# Substitutions in a nanobody designed against YtxJ

The target is the bacillithiol system redox-active protein YtxJ from Bacteroidota.

Target sequence: MNWRSLNSEGDLNDIIEDSHQHPQAILKHSTRCGISAMVKKRLELQWEAKNPKISIYILDLLANRELSNTIAQKFDIQHESPQLILLQNGVSTYHASHIGISSSAVAKHIQS

Starting nanobody, numbered sequentially along the chain: EVQLVESGGGLVQAGGSLRLSCVASGITISNGLMAWYRQPPGNERDWVATIIEDDTFYADSVKGRFTVSRDNAKNTLYLQMNSLEPEDTATYYCWDEYNTIWGQGTLVTVSS

Predicted starting complex, target first:
């Protein structure tokens, strides 16, 4: 599984643009949160099997608070940690937080 | 048919210990994700601990006091609970992600 970093508004703009060609996922992640570490490992376990065509990015919340706020405002999604946001065609089509985050849940919102 | 059966709950005084067991039948448990949750009286089910392969993760409220472990030879997930507090009073549930099933729960009551 290939985690890509989301560190700038430029990165975010590229992700939004790329979402018009195939789905993109953003994981808001905190290294100081036990749930966040667990969710990251849970995603890694099944991501390639369930979501092979979805690019996934990790946003470090401790380093990127302003960017996290920009994402929340842009897509009208209340910030939570951890939080997964699925982008398709320039908009968020699904989001989940905390223990609700799983590779299977994301797959249901692409393959339905 | 797959079943998870929790046992080992009961009444214990604050500061005491209990060991919960979750025995799987109808399947062999995997090295995938298994977890313990708890539902305090009148409240929603809260995450307690997760094991994925050999990695363990804990909610902040139980870290250092509870230990999750798994014995594949006995087809059993364990939760060792030490230094119990009255706020640990809840029905404890076992979860197996691979088979997408919950156990029936075992009640733990911690008296002061």
């Amino acid at each position: 599984m290939n985690w890509r970093s989301l560190n700038s508004e430029g990165d975010l703009n590229d992700i939004i643009e790329d979402s018009h060609q195939h789905p993109q996922a953003i994981l808001k992640h905190s290294t100081r949160c036990g749930i966040s570490a667990m969710v990251k490992k849970r995603l890694e376990l099944q991501w390639e099997a369930k979501n092979p065509k979805i690019s996934i990015y990790i946003l470090d919340l401790l380093a990127n608070r302003e960017l996290s706020n920009t994402i929340a405002q842009k897509f009208d999604i209340q910030h939570e940690s951890p939080q997964l946001i699925l982008l398709q065609n320039g908009v968020s089509t699904y989001h989940a937080s905390h223990i609700g985050i799983s590779s299977s849940a994301v797959a249901k919102h692409i393959q339905s | 048919e797959v079943q998870l059966v929790e046992s080992g709950g009961g009444l214990v005084q604050a500061g005491g210990s209990l060991r919960l067991s979750c025995v799987a039948s109808g399947i062999t448990i995997s090295n995938g994700l298994m977890a313990w949750y708890r539902q305090p009286p009148g409240n929603e089910r809260d995450w307690v601990a997760t094991i994925i392969e050999d990695d363990t993760f804990y909610a902040d409220s139980v870290k250092g006091r509870f230990t999750v472990s798994r014995d594949n030879a006995k087809n059993t997930l364990y939760l060792q609970m030490n230094s119990l507090e009255p706020e640990d009073t809840a029905t404890y549930y076992c979860w197996d992600e691979y088979n997408t099933i919950w156990g029936q729960g075992t009640l733990v009551t911690v008296s002061s």

All structures and binding effects described here are computed predictions, not measurements.

## Variant 1: D55T/F57L

In a word, the prediction for D55T/F57L is worse, and by a wide margin. In the starting binder's CDR2 loop, Asp55 forms a salt bridge with target Lys41, while Phe57 rests against target Ala37, Met38 and Lys41. Threonine removes the charge, and leucine replaces a flat ring with a smaller, branched group. Either loss could explain why the variant has no reliable bound structure.

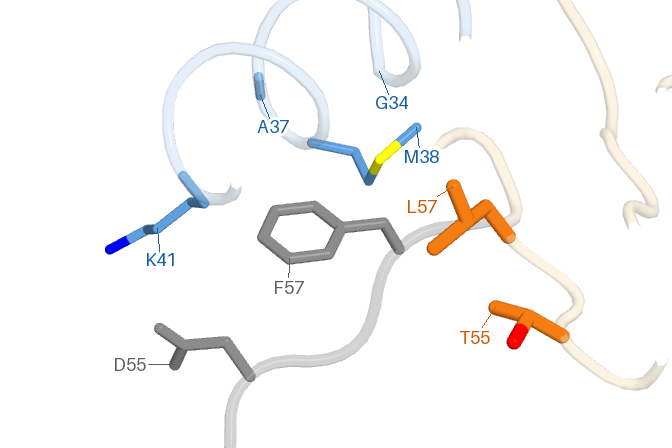
D55T/F57L near target Gly34, Ala37, Met38 and Lys41, with old side chains gray, new ones orange and target residues blue. Dashes in these pictures mark polar contacts in a single prediction; the description keeps to bonds found in a majority of the models.

## Variant 2: L33M/I52Y

For the binder carrying L33M/I52Y, predicted association is strongly disfavored relative to the parent sequence, still the starting design. Leu33 in CDR1 lies against target Arg42, and Ile52 in CDR2 meets the target's helical Lys41, Arg42 and Leu45. Lysine and arginine have hydrocarbon stems that suit such nonpolar neighbors. Tyrosine may crowd them, or flexible methionine may fit less snugly.

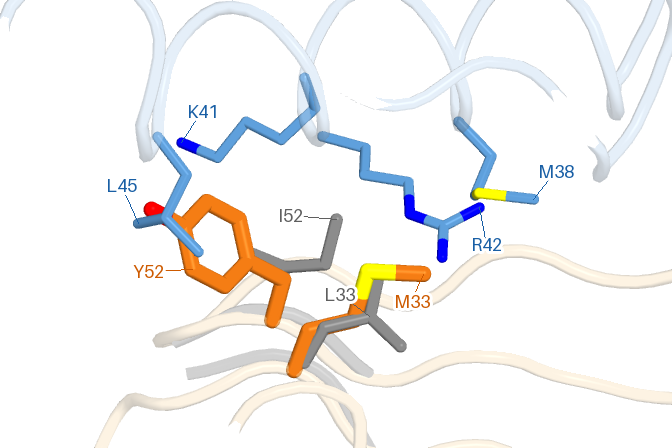
L33M/I52Y overlaid on the parent's pose, with target Met38, Lys41, Arg42 and Leu45.

## Variant 3: L33Y/E97R

In this binder, L33Y/E97R sharply reduces predicted binding. Both original side chains touch target Arg42, and Glu97 in CDR3 also forms a salt bridge with it. Arginine would turn that attraction into repulsion, a plausible cause, although this pair alone cannot separate its effect from the tyrosine's.

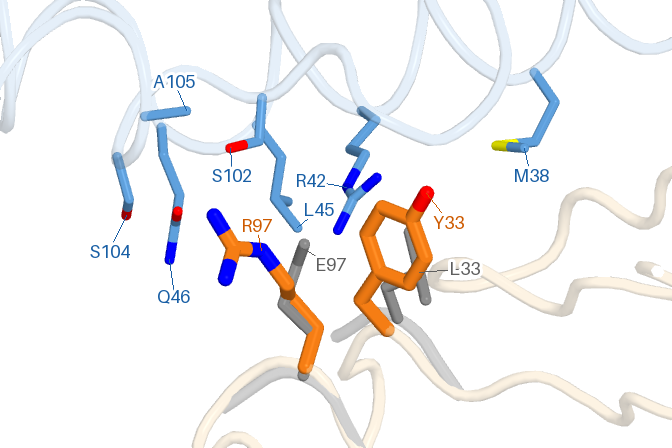
L33Y/E97R overlaid on the parent's pose, with target residues including Met38, Arg42, Leu45 and Gln46.

## Variant 4: T50Y/D55G

The T50Y/D55G variant shows greatly reduced binding in the prediction. The small Thr50 of CDR2 sits against target Met38, where a tyrosine ring may not have room. Glycine at binder position 55 gives up the salt bridge to target Lys41 and could also loosen the loop.

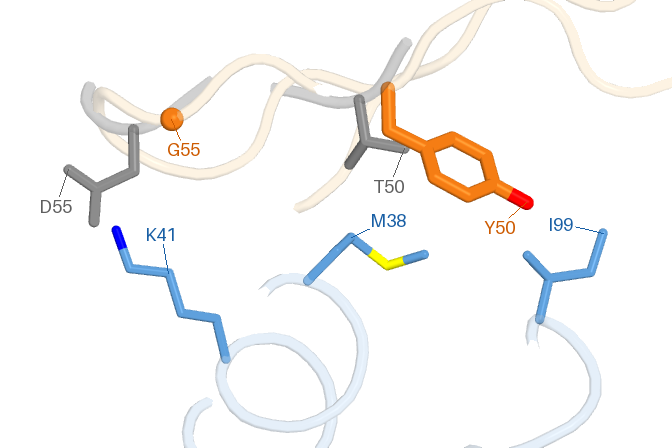
T50Y/D55G beside target Met38, Lys41 and Ile99.

## Variant 5: D55Y/F57L

Against the parent sequence, D55Y/F57L is predicted to make a much poorer binder. Tyrosine offers more surface than Asp55 but no negative charge for target Lys41, and leucine again removes the ring beside target Met38. Because Variant 1 also carries F57L, the two results may share a cause.

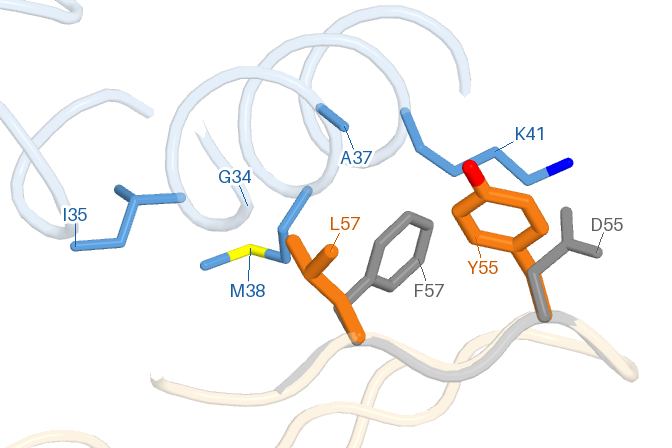
D55Y/F57L overlaid on the parent's pose, with target Gly34, Ile35, Ala37, Met38 and Lys41.

## Variant 6: L33F/F57L

The short verdict on L33F/F57L is far worse predicted binding. The binder gains a ring near target Arg42 and loses the one against target Ala37, Met38 and Lys41. Its acidic residues are untouched, yet no dependable complex emerges, suggesting that side-chain shape matters here as well as charge.

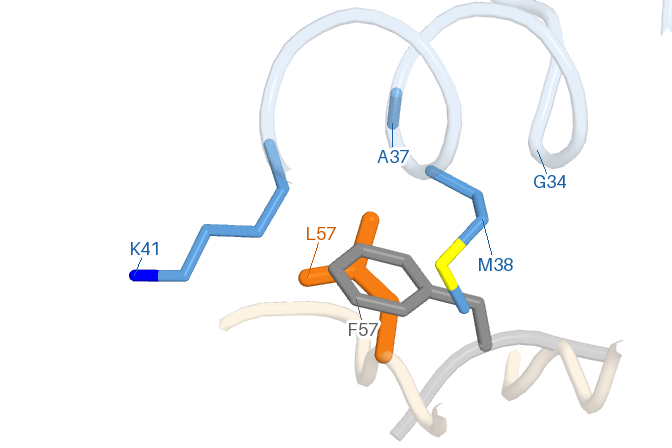
F57L beside target Gly34, Ala37, Met38 and Lys41.

## Variant 7: F57Y/T100E

With F57Y/T100E, computed association is favored over that of the parent sequence. Binder Tyr57 keeps an aromatic ring against target Ala37 and Met38, though its contact with Lys41 lapses, as does that of binder Ile52 with target Arg42. In CDR3, Thr100 has no steady partner, and its replacement, Glu100, only grazes target Ser104.

These contacts do not explain the gain, though extra negative charge may suit this basic surface. Both substitutions are carried forward into the new parent sequence.

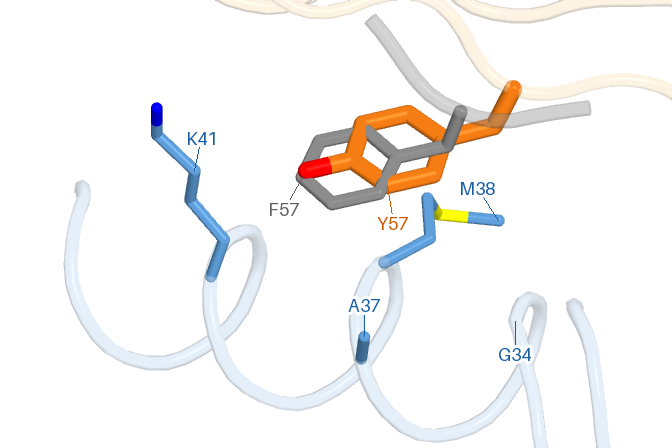
F57Y beside target Gly34, Ala37, Met38 and Lys41.

## Variant 8: Y57N/Y98R

Introducing Y57N/Y98R severely weakens modelled binding. Asparagine is probably too small and polar to replace binder Tyr57 against target Ala37 and Met38. Tyr98 in CDR3 only brushes target Gln46, so it has little contact to lose, but arginine there brings positive charge toward an already basic helix.

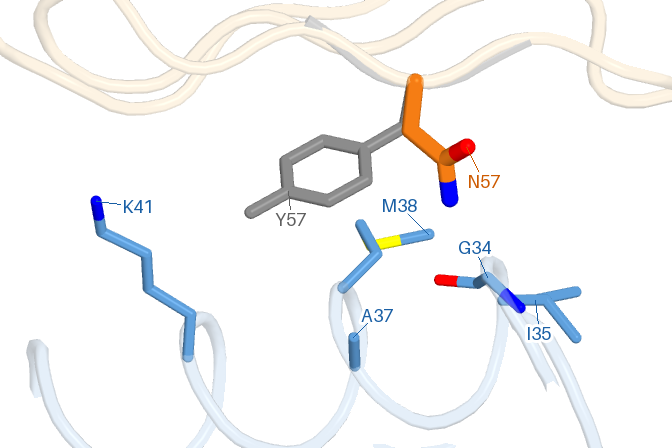
Y57N overlaid on the parent's pose, with target Gly34, Ile35, Ala37, Met38 and Lys41.

## Variant 9: L33M/E97W

The L33M/E97W variant is expected to bind far less well than the parent sequence. Both substitutions alter the binder's hold on target Arg42. Tryptophan can stack against arginine, but it is bulky and cannot reproduce the salt bridge of Glu97. Methionine may also disturb the packing that Leu33 provides.

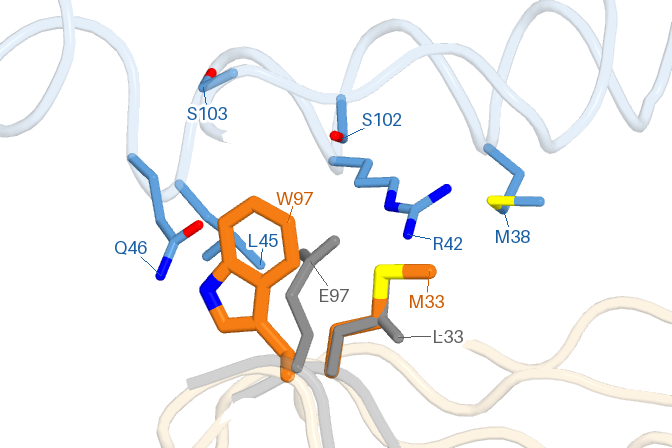
L33M/E97W overlaid on the parent's pose, with target residues including Met38, Arg42, Leu45 and Gln46.

## Variant 10: T50V/D55R

Compared with the parent sequence, T50V/D55R is predicted to leave a much weaker binder. Valine is close to threonine in size and might preserve the contact with target Met38, although it lacks the hydroxyl. The likelier culprit is arginine at binder position 55, which confronts target Lys41 with a like charge in place of a salt bridge.

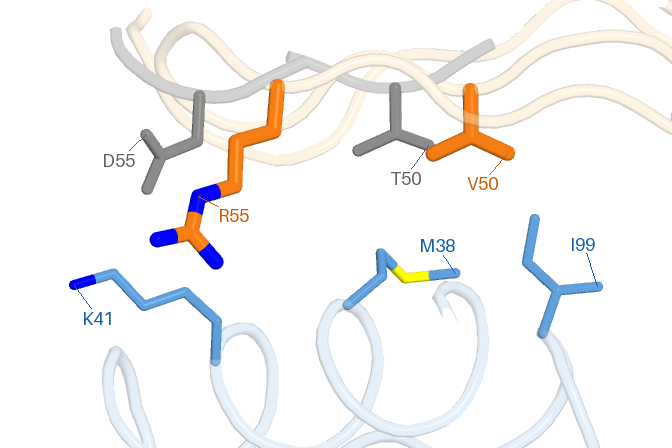
T50V/D55R beside target Met38, Lys41 and Ile99.

## Variant 11: Y57N/Y98S

Summed up briefly, the prediction for Y57N/Y98S is much worse. Unlike the arginine of Variant 8, serine at binder position 98 adds no charge near target Gln46, yet the outcome is similar. That points toward the shared loss of the ring against target Ala37 and Met38, though both variants also remove binder Tyr98.

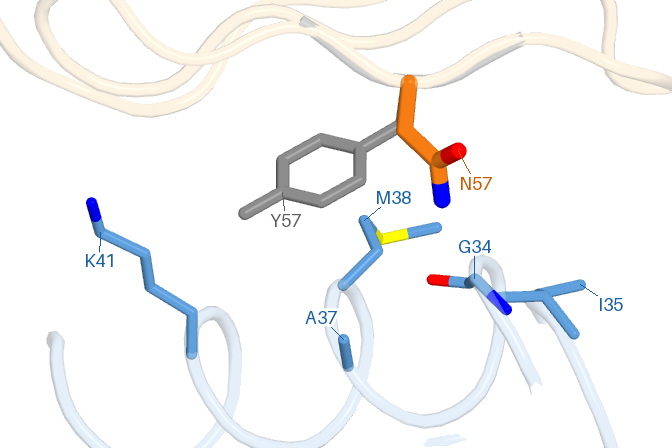
Y57N placed on the parent's pose, near target Gly34, Ile35, Ala37, Met38 and Lys41.

## Variant 12: D55K/Y57R

For the nanobody carrying D55K/Y57R, modelled association is heavily disfavored relative to the parent sequence. CDR2 loses both its acidic partner for target Lys41 and its aromatic cover for target Ala37 and Met38. Both replacements are positive, so repulsion from that lysine probably compounds the loss.

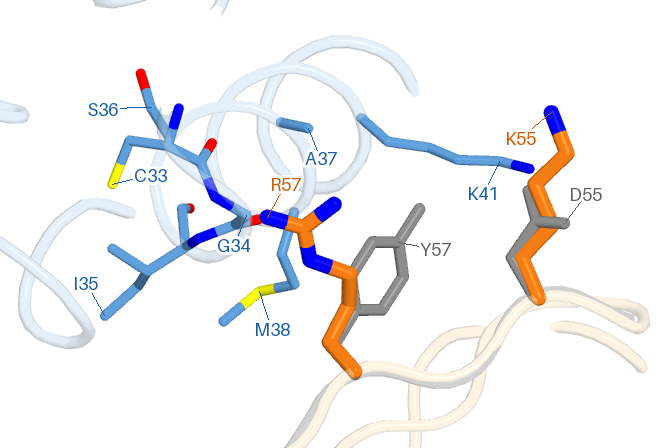
D55K/Y57R overlaid on the parent's pose, with target residues including Gly34, Ala37, Met38 and Lys41.

## Variant 13: L33Y/Y98H

In this binder, L33Y/Y98H boosts predicted binding. Where binder Leu33 lies against target Arg42, the larger Tyr33 reaches both Arg42 and Met38. Binder His98 skims target Gln46 much as Tyr98 does, while framework Tyr37 loses its contact with target Ile99.

The broader packing at position 33 is the likeliest source of the gain, though it is not tested alone. Since tyrosine can be accommodated there, E97R now looks more responsible for the result in Variant 3. Both substitutions join the parent sequence.

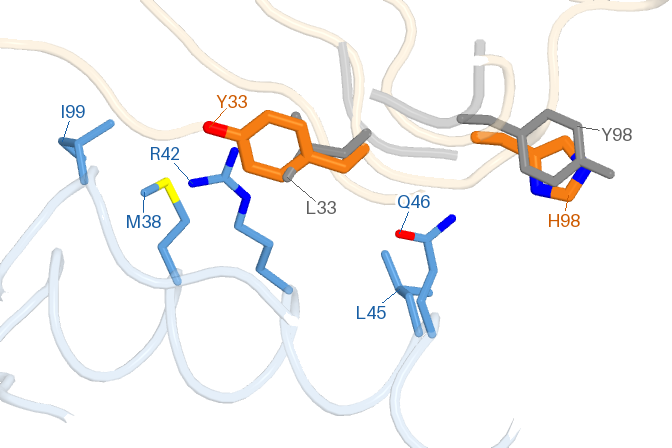
L33Y/Y98H beside target Met38, Arg42, Leu45, Gln46 and Ile99.

## Variant 14: Y57Q/E100Q

The Y57Q/E100Q variant shows a large drop in computed binding. In the current parent sequence, Tyr57 lies against target Gly34 and Met38, and Glu100 now forms a salt bridge with target Lys50 and a hydrogen bond to target Ser104. Glutamine can still make hydrogen bonds, but supplies neither the ring nor the charge, so either substitution could be costly.

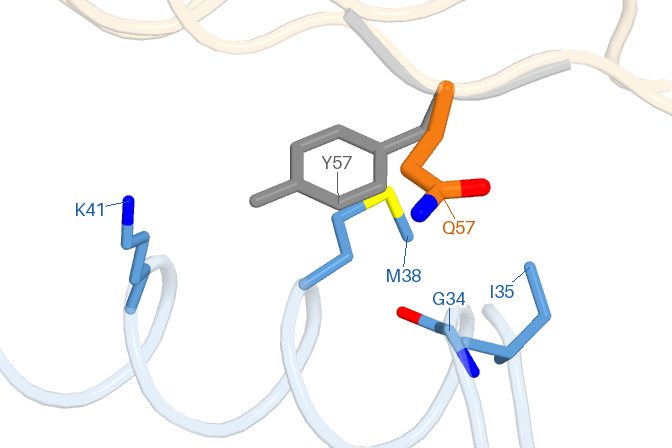
Y57Q overlaid on the parent's pose, with target Gly34, Ile35, Met38 and Lys41.

## Variant 15: D55E/W95F

Against the parent sequence, D55E/W95F is predicted to give a far poorer binder. Glutamate keeps the charge of Asp55, but its extra methylene may misalign the salt bridge with target Lys41. Trp95 in CDR3 makes only glancing contact with target Arg42, yet its large ring might support the loop in a way phenylalanine cannot. Chemically conservative substitutions are not necessarily harmless.

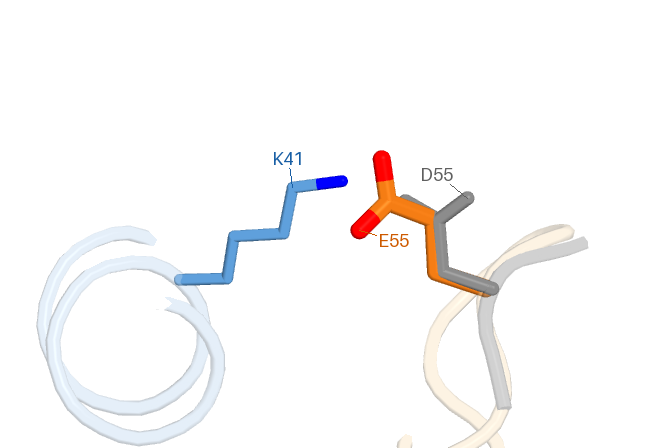
D55E overlaid on the parent's pose, with target Lys41.

## Variant 16: G32F/E97Q

Put simply, G32F/E97Q is far worse for predicted binding. Gly32 in CDR1 lightly touches target Leu45. Phenylalanine might extend that nonpolar contact, but could equally clash or strain the backbone. Glutamine at binder position 97 keeps roughly the shape of glutamate while forfeiting the salt bridge to target Arg42, so the result is consistent with a need for that charge.

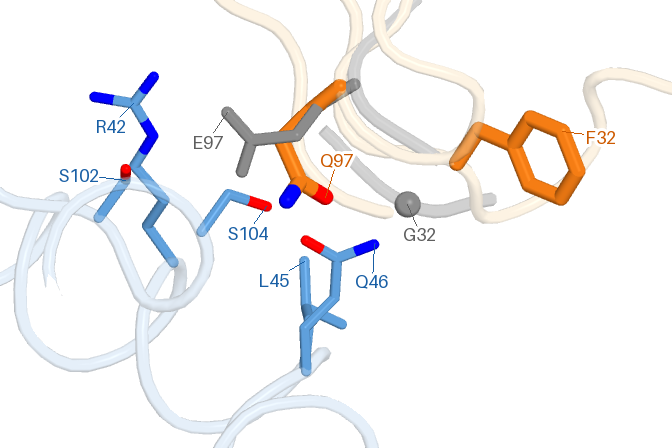
G32F/E97Q overlaid on the parent's pose, with target Arg42, Leu45, Gln46, Ser102 and Ser104.

## Variant 17: Y57F/H98N

For the binder carrying Y57F/H98N, predicted association is about on par with the parent sequence. Binder Phe57 covers target Gly34 and Met38 as tyrosine does, and Asn98 keeps the faint contact with target Gln46. Unless opposing effects cancel, the hydroxyl at position 57 appears dispensable and position 98 somewhat tolerant. Neither substitution is carried forward.

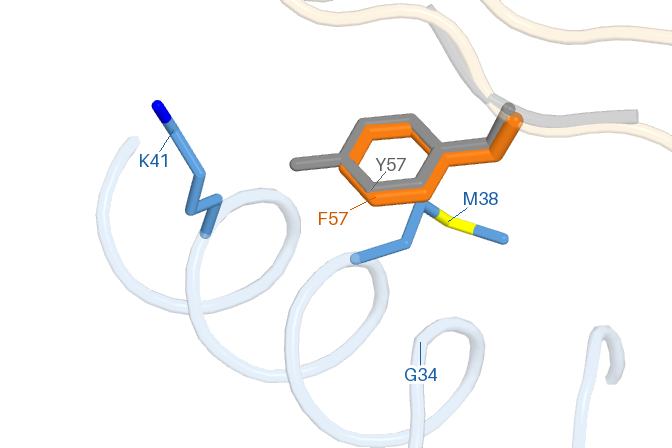
Y57F beside target Gly34, Met38 and Lys41.

## The final design and what YtxJ wants from a binder

The best design overall is Variant 13, which carries L33Y/F57Y/Y98H/T100E. It is predicted to bind far better than the starting nanobody, and its interface is modelled with confidence.

Final sequence: EVQLVESGGGLVQAGGSLRLSCVASGITISNGYMAWYRQPPGNERDWVATIIEDDTYYADSVKGRFTVSRDNAKNTLYLQMNSLEPEDTATYYCWDEHNEIWGQGTLVTVSS

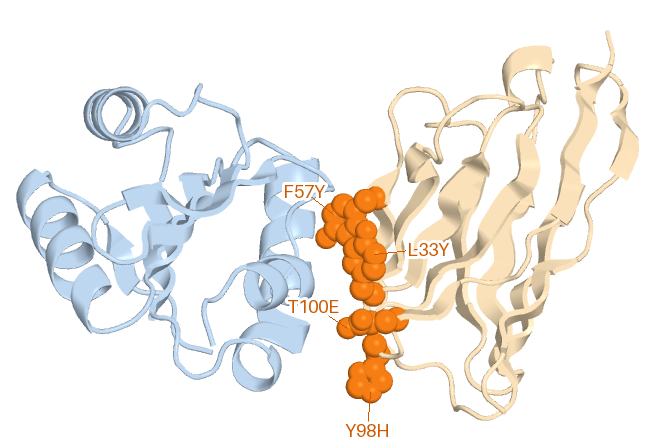
The final complex, with the target pale blue, the binder pale orange and the L33Y/F57Y/Y98H/T100E side chains as orange spheres.

The predictions favor a binder that surrounds target Met38 with close packing. Binder Tyr33, Trp47, Thr50 and Tyr57 all meet it, and framework Trp47, never varied here, also reaches target Ile35 and the loop residue Ile99. On the binder, the favored combination has tyrosine at position 33, the small threonine at 50, and either phenylalanine or tyrosine at 57.

Around that patch, the predictions favor acidic side chains facing the target's basic ones: binder Asp55 with target Lys41, Glu97 with Arg42, and Glu100 with Lys50. Binder position 98 is peripheral and appears to accept histidine or asparagine.

The changes to avoid are neutralizing or reversing those charges and removing the ring at position 57, and even lengthening Asp55 to glutamate is suspect. Every variant with such a change is predicted to bind far worse and lacks a reliable bound structure. Because all substitutions come in pairs, each position's role remains an inference from the overall pattern.